# Side-chain changes in a minibinder designed against PilT

The binder covered a largely hydrophobic surface of the target, a protein from Desulfitobacteriaceae annotated as twitching motility protein PilT (the sequence may be one domain of it). This surface comprised the target's N-terminal segment and the helices that follow, with acidic side chains among the nonpolar ones. The binder, a 92-residue minibinder, met it mainly through helix 3, supported by helices 1 and 2.

Target sequence: MILHVLSIVLVEAYWVLRKIYNFDKKMILGVFEDFIEADGVELEEDGLVQRVLACFRRVNVDLVDVYLAERSRSPALSVLTWNAEDFRKLECEFYRPQDLR

Starting binder sequence: SNMDLMLEDLDEAIERAEELLEKYEGAGDEEAAETFRVNVHLLRAARARVRYLRENIDEVSEEEIERALILSAIYIVSFGRAAERIEEAAAQ

The predicted pose of the binder on its target:
């Protein structure tokens, strides 16, 4: 039996675990890292997810923003965000909504 | 508690997964039915694990409980995304 997991599932689950269940980042990340290596788990875009979790371990930026930044690197795109401070830490190309009007 | 909240969420997810399994079995969509059959199985296993931990709270570690809750959240979200995808495709 193989469970096929979309890459976005971890981002959404992280938000729920932080906001609703109030688990800390370190515990969630440890379980996520074990889960993606588990037998019977087939992760879509596993290269992207590996980069996202590795970057997330190193920075104090919400997982969804790390996910957007890593997805934007291949193919090279720009991220639209109100949170310039966090995206500057991620060293990716970004614009604020006001930059596009 | 977080265990009680998760058990409520698991109950709701299982009920929905069972409804979708019945729907797609009745429609003859075996690929969709198999997807929901797998999800019912996994969600029920997660619920059994959280129930076990609650019943044995004096014998289990906080780390065991936290791990089970985090895994349960992954299973619920994974089910929700699979259901959304299948239901949207069926509506086309």
């Amino acid at each position: 039996m193989i469970l096929h997991v979309l890459s976005i599932v971890l981002v959404e689950a992280y938000w729920v675990l932080r906001k609703i269940y109030n688990f800390d980042k370190k515990m969630i990340l440890g379980v996520f890292e074990d889960f993606i290596e588990a037998d019977g788990v087939e992760l879509e875009e596993d290269g992207l997810v590996q980069r996202v979790l590795a970057c997330f371990r190193r920075v104090n930026v919400d997982l969804v923003d790390v996910y957007l930044a890593e997805r934007s690197r291949s193919p090279a795109l720009s991220v639209l965000t109100w949170n310039a401070e966090d995206f500057r830490k991620l060293e990716c190309e970004f614009y604020r909504p006001q930059d596009l009007r | 508690s977080n265990m009680d909240l998760m058990l409520e969420d698991l109950d709701e997810a299982i009920e929905r997964a069972e409804e979708l399994l019945e729907k797609y079995e009745g429609a003859g969509d075996e690929e969709a039915a198999e997807t929901f059959r797998v999800n019912v199985h996994l969600l029920r296993a997660a619920r059994a694990r959280v129930r076990y931990l609650r019943e044995n709270i004096d014998e289990v570690s906080e780390e065991e409980i936290e791990r089970a809750l985090i895994l349960s959240a992954i299973y619920i979200v994974s089910f929700g995304r699979a259901a959304e995808r299948i239901e949207e495709a069926a509506a086309q």

All structures and binding outcomes here were computed, not measured. Each trial mutated the running best, initially the starting binder, and was compared with it.

## 1. E66Y

The E66Y variant's predicted affinity for the target was about the same. In helix 3, the glutamate had rested against target F23 and M27, and tyrosine kept both while also reaching V31. Elsewhere, the binder lost the hydrogen bond from its M6 backbone to target Y21, along with helix 2 contacts to target M1 and L3. These losses may have offset the added contact, and the mutation was not kept.

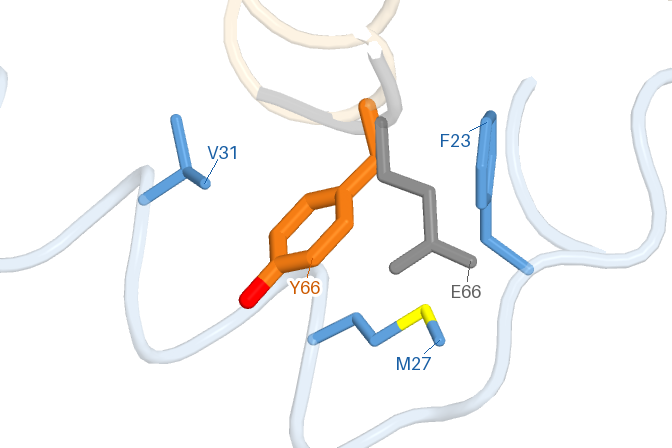
E66Y with target F23, M27 and V31, showing the old side chain in gray, the new one in orange and target residues in blue. Throughout, dashed lines are the polar contacts of just the one model drawn; a bond that most other predictions lack is treated as absent in the text.

## 2. R67Y

R67Y greatly weakened predicted binding. The helix 3 arginine had lain against target V31 and formed a salt bridge with D34. Tyrosine preserved the V31 contact but had no positive charge to pair with the aspartate. The missing salt bridge was the likeliest cause, although binder L71 and R81 also lost touch with target V31 and V9, respectively.

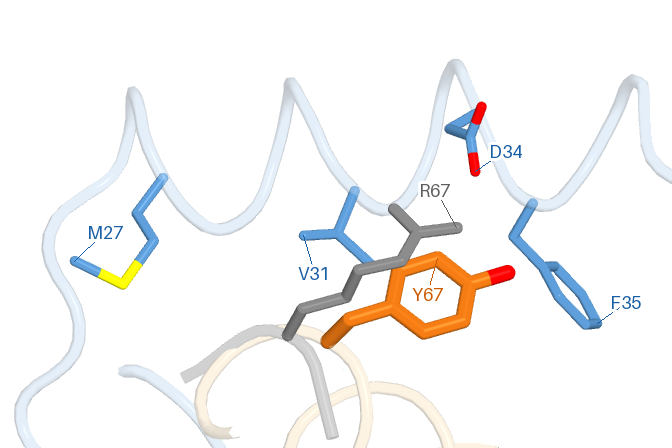
R67Y with target M27, V31, D34 and F35.

## 3. N2I

Relative to the running best, the binder carrying N2I showed a loss of predicted affinity. At the start of helix 1, asparagine had touched target Y21 and hydrogen-bonded to its backbone. Isoleucine touched both Y21 and F23 but could not form that bond, and binder I74 lost contact with target L10. The extra nonpolar contact apparently did not compensate.

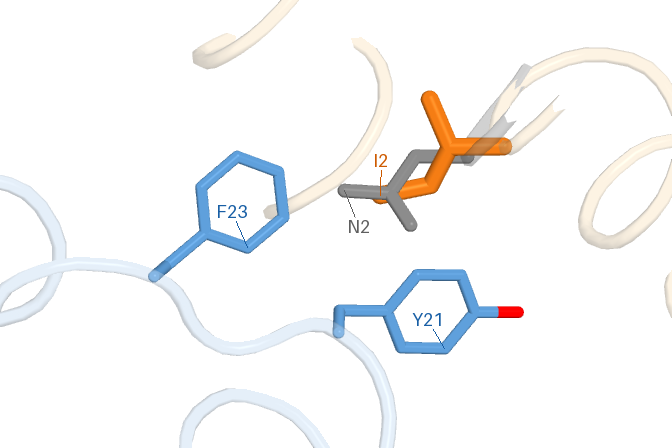
N2I with target Y21 and F23.

## 4. N2Q, E66Q and I70A

For N2Q, E66Q and I70A together, the predicted outcome was a large loss of affinity. Both glutamines preserved their predecessors' contacts, including the hydrogen bond from position 2. In helix 3, however, I70 had nestled among target L17, F23, M27, I28, V31 and F32, whereas alanine reached only L17 and V31. This made I70A the main suspect, though the combination could not establish it.

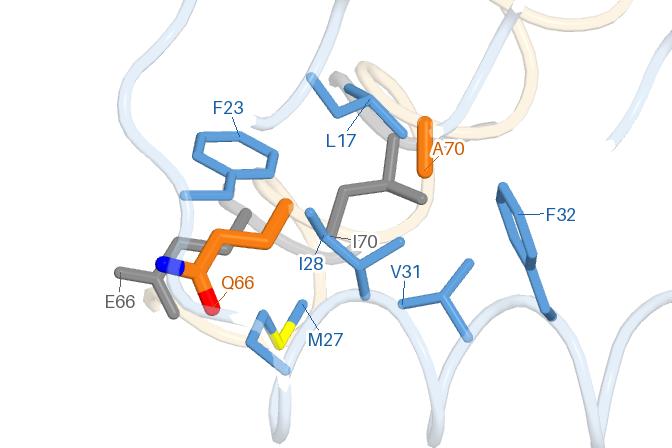
I70A and E66Q with target L17, F23, M27, I28, V31 and F32.

## 5. H41F

The H41F variant's predicted affinity decreased. Both histidine and phenylalanine at this helix 2 position lay against target M1, so the local contact did not explain the result. Binder S78 and R81 lost contact with target V9, and the binder's M6 backbone lost its bond to target Y21, suggesting a small shift in how the helices sat.

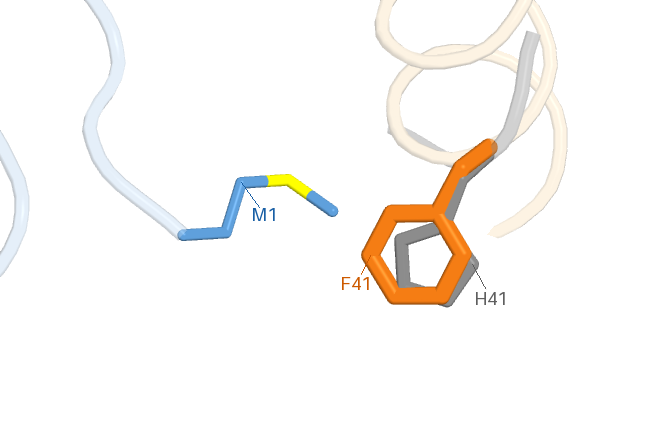
H41F with target M1.

## 6. I70A

Evaluated alone, I70A severely weakened predicted binding. Alanine again retained target L17 and V31 but gave up F23, M27, I28 and F32, while binder I74 lost target L10. A methyl group probably left this hydrophobic pocket underfilled. The mutation was thus sufficient by itself to produce a large loss like that in trial 4.

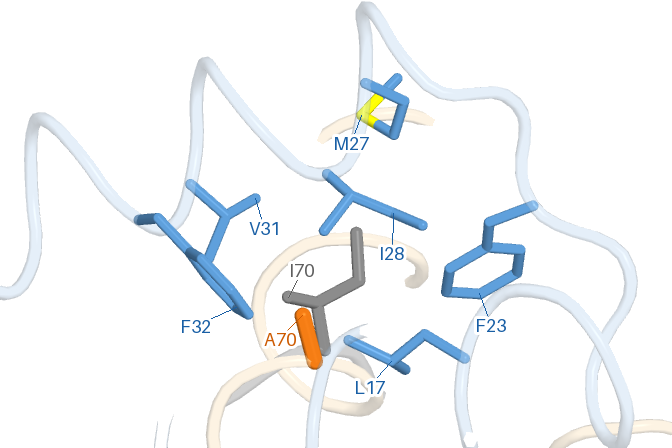
I70A with target L17, F23, M27, I28, V31 and F32.

## 7. H41D, I70A and V77M

Compared with the running best, the binder carrying H41D, I70A and V77M had lower predicted affinity. Aspartate 41 let go of target M1, and alanine 70 again reached only target L17 and V31. In helix 3, V77 had touched target V9, E12 and A13, and methionine kept only E12 and A13. Binder N2 and D9 also lost their hydrogen bonds to target Y21. The contacts did not explain why the decline was milder than with I70A alone.

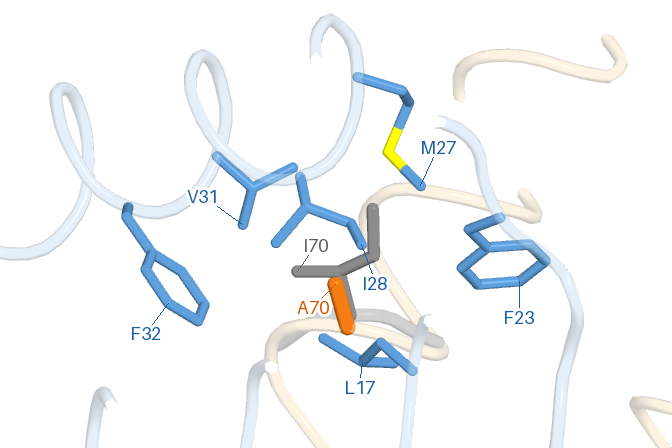
I70A with target L17, F23, M27, I28, V31 and F32.

## 8. N2V, H41I and V77K

The predicted outcome for N2V, H41I and V77K was a large drop in affinity. Valine 2 stayed against target Y21 without the hydrogen bond, and isoleucine 41 had no lasting target contact. Lysine 77 exchanged target V9 for V16 while remaining beside E12 and A13. As with methionine, the longer chain seemed to fit poorly where compact valine had met V9, but no single mutation could be blamed.

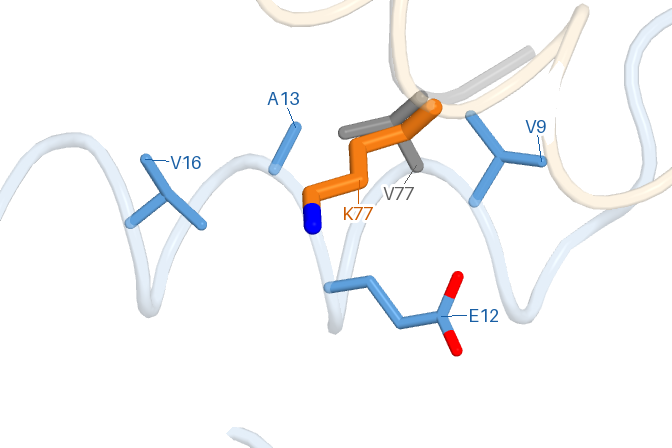
V77K with target V9, E12, A13 and V16.

## 9. H41I, E66M and S78I

Predicted affinity fell in the variant with H41I, E66M and S78I. Isoleucine 41 again failed to hold target M1, while methionine 66 preserved the contacts with target F23 and M27. In helix 3, S78 had touched target V9, but isoleucine met L3 instead. Binder Y75 gained target F35, whereas binder I74 and R81 lost target L10 and V9. Added nonpolar bulk may have rearranged the interface more than it enlarged it, though the mutations' effects were not separated.

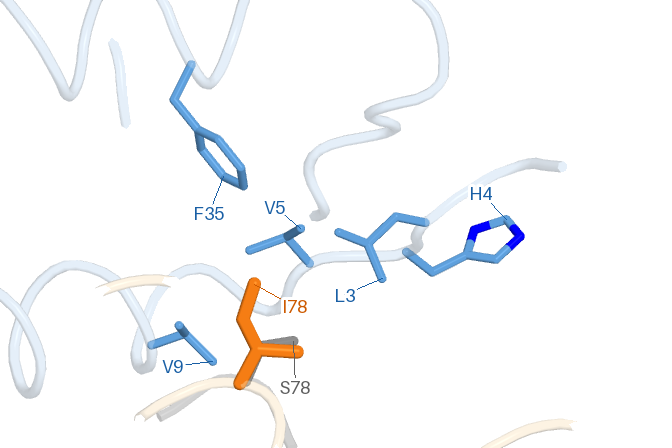
S78I with target L3, H4, V5, V9 and F35.

## 10. I74D

I74D sharply impaired predicted binding. The helix 3 isoleucine had sat against target L10, F32 and F35, and with aspartate the binder could not be placed reliably on the target. Burying a carboxylate among these nonpolar side chains would strip it of water without offering a partner, which probably accounted for the loss.

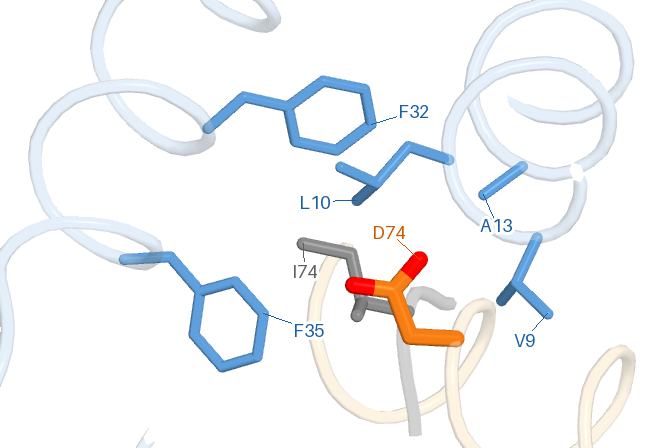
I74D with target V9, L10, A13, F32 and F35.

## 11. S78N

Against the running best, the binder carrying S78N showed a gain in predicted affinity. Asparagine kept serine's contact with target V9, added V5 and hydrogen-bonded to the backbone of H4. Its amide apparently reached a backbone group that serine had not, making a bond unavailable to isoleucine's side chain. The gain came despite loss of the bond between the binder's M6 backbone and target Y21. This variant became the running best.

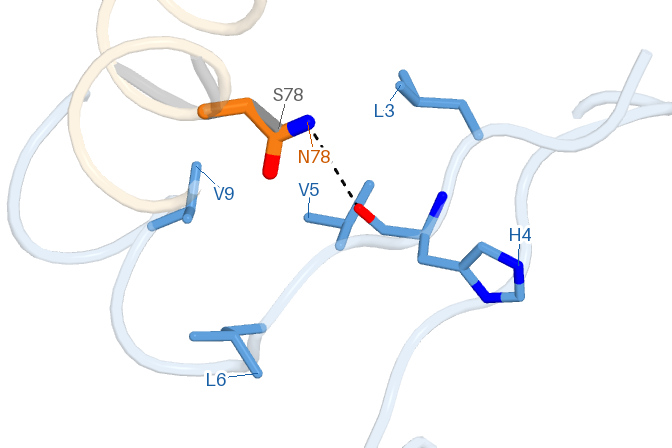
S78N with target L3, H4, V5, L6 and V9.

## 12. E63Q, E66Y and I74R

For E63Q, E66Y and I74R, the prediction was a large loss of affinity. In helix 3, E63 had touched target M27, E66 target F23 and M27, and I74 the target's L10, F32 and F35. The variant had no dependable modelled complex from which to read new contacts. Since E66Y alone had been tolerated, the bulky, charged arginine in a nonpolar pocket was the likeliest cause, although it was not isolated.

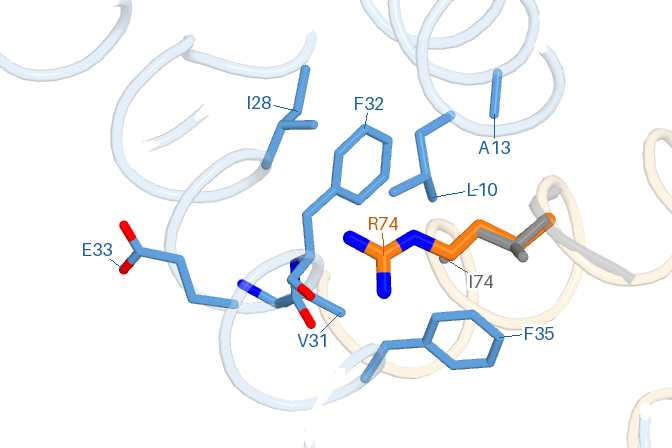
I74R with target L10, A13, I28, V31, F32, E33 and F35, with the variant superimposed on the earlier design's pose.

## 13. E66M, I70K and L71N

The predicted affinity of the variant with E66M, I70K and L71N decreased steeply, and its placement on the target was uncertain. Lysine introduced a charge where I70 had filled the hydrophobic pocket, and asparagine replaced a helix 3 leucine that had covered target V31 and F35. Either could have disrupted the nonpolar core. E66M seemed less suspect, having earlier preserved its position's contacts.

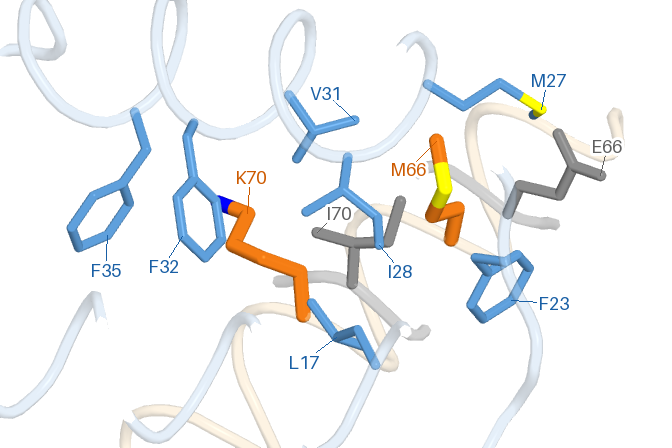
I70K and E66M with target L17, F23, M27, I28, V31, F32 and F35.

## 14. D9R

D9R strengthened predicted binding. The helix 1 aspartate had hydrogen-bonded to target Y21, whereas arginine only grazed that residue, so the contacts did not explain the improvement. The original bond was evidently dispensable, and the charge reversal may have acted at longer range or within the binder. D9R joined S78N in the running best.

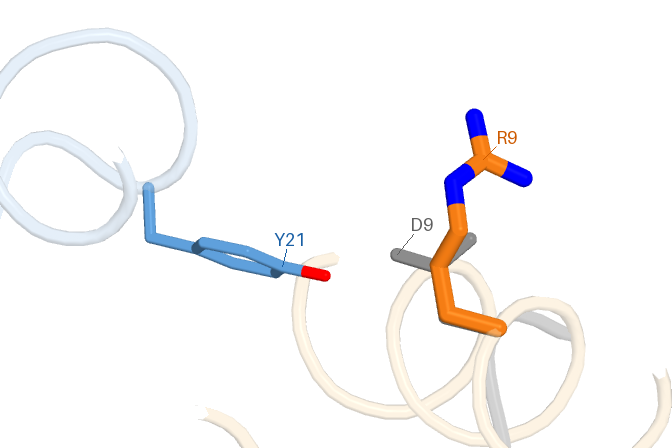
D9R with target Y21.

## 15. N39H

Relative to the running best, the binder carrying N39H showed essentially no change in predicted affinity. The helix 2 asparagine had made no persistent target contact, and histidine merely brushed target L3. So marginal a contact probably buried too little surface to matter, and the mutation was not kept.

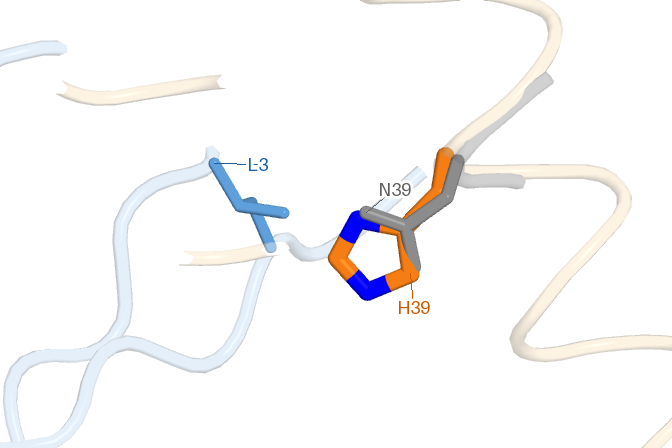
N39H with target L3.

## 16. R49K

For R49K, the predicted affinity was about unchanged. Neither arginine nor lysine at this helix 2 position engaged the target consistently. A neutral result fitted a substitution that conserved charge away from the interface, and the running best remained as it was.

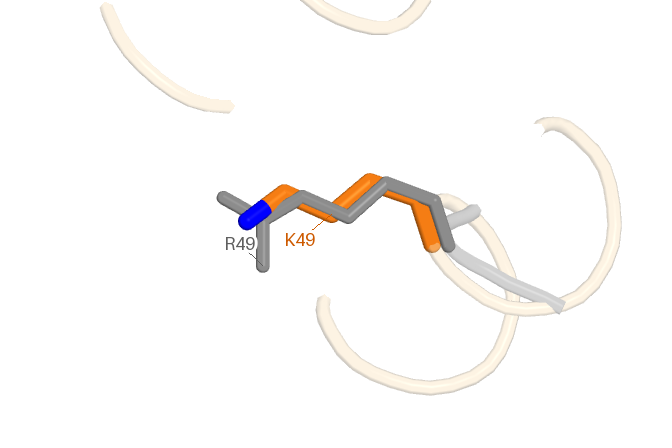
R49K, with no target residue near enough to be drawn.

## 17. I74E

The I74E variant's predicted affinity fell greatly. Glutamate replaced the isoleucine lying against target L10, F32 and F35, and no reliable bound arrangement emerged. Its longer side chain did not remedy the problem seen with aspartate. Together with the arginine-containing variant, this suggested that the pocket disfavored charge of either sign.

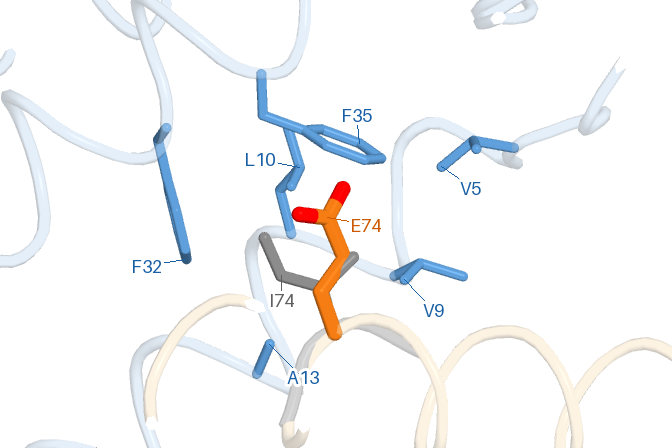
I74E with target V5, V9, L10, A13, F32 and F35, with the variant superimposed on the earlier design's pose.

## 18. L42A, R49K and E66K

In combination, L42A, R49K and E66K improved predicted binding. Alanine 42 in helix 2 gave up leucine's contact with target L3, lysine 49 remained off the interface, and lysine 66 kept glutamate's contacts with target F23 and M27. Binder V38 gained target L3, binder Y75 gained target F35, and binder E63 made contact with target M27, while binder N2 lost its hydrogen bond to target Y21.

The smaller residue at 42 may have let its neighbors settle closer, or lysine 66 may have offered a more suitable charge. R49K alone had been neutral, but none of the mutations could be credited individually. All were carried forward.

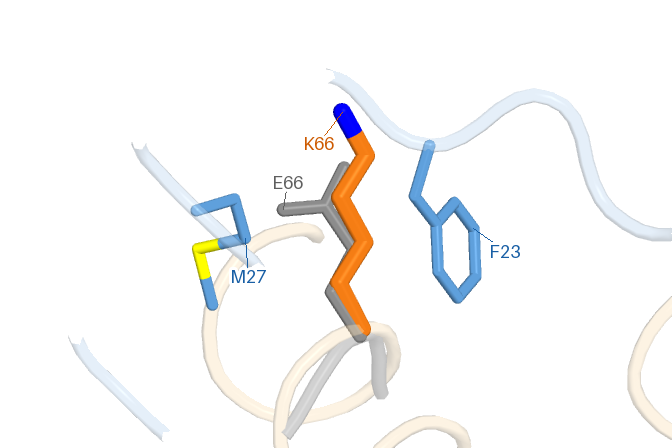
E66K with target F23 and M27.

## The final design

The best design overall carried D9R, L42A, R49K, E66K and S78N. Its predicted binding was far better than that of the starting design, and its interface was modelled with confidence.

Final binder sequence: SNMDLMLERLDEAIERAEELLEKYEGAGDEEAAETFRVNVHALRAARAKVRYLRENIDEVSEEEIKRALILSAIYIVNFGRAAERIEEAAAQ

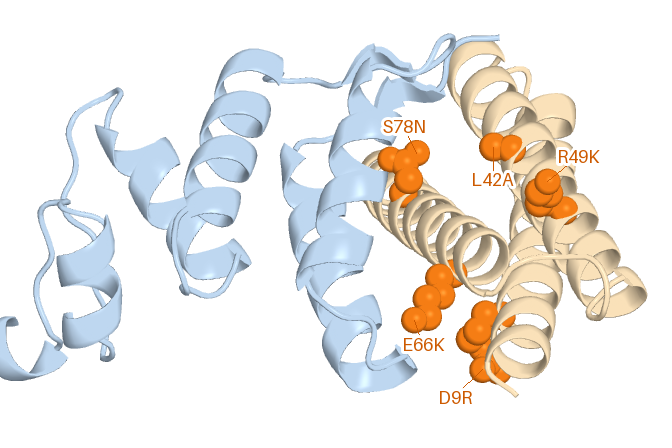
The whole final complex, with the target in pale blue, the binder in pale orange and side chains that differ from the start as orange spheres.

## What the predictions favored for this target

The predictions favored a hydrophobic core on binder helix 3. I70 filled the pocket formed by target L17, F23, M27, I28, V31 and F32, and I74 lay against target L10, F32 and F35. Binder L71 and the compact V77 extended this surface, although they were changed only in combinations.

Around the core, the predictions favored polar groups with specific partners: binder R67 with target D34, and binder N78 with the backbone of target H4. Binder R81 also paired with target E12 but was never mutated. At the periphery, arginine was preferred to aspartate at binder position 9, and asparagine at 2 and histidine at 41 fared better than nonpolar replacements. Position 66 kept its contacts with varied side chains, while the changes tried alone at 39 and 49 mattered little.

The changes to avoid, according to these predictions, were shrinking I70, placing charge in the hydrophobic pockets, removing the salt bridge at position 67, and adding nonpolar bulk at the expense of existing contacts.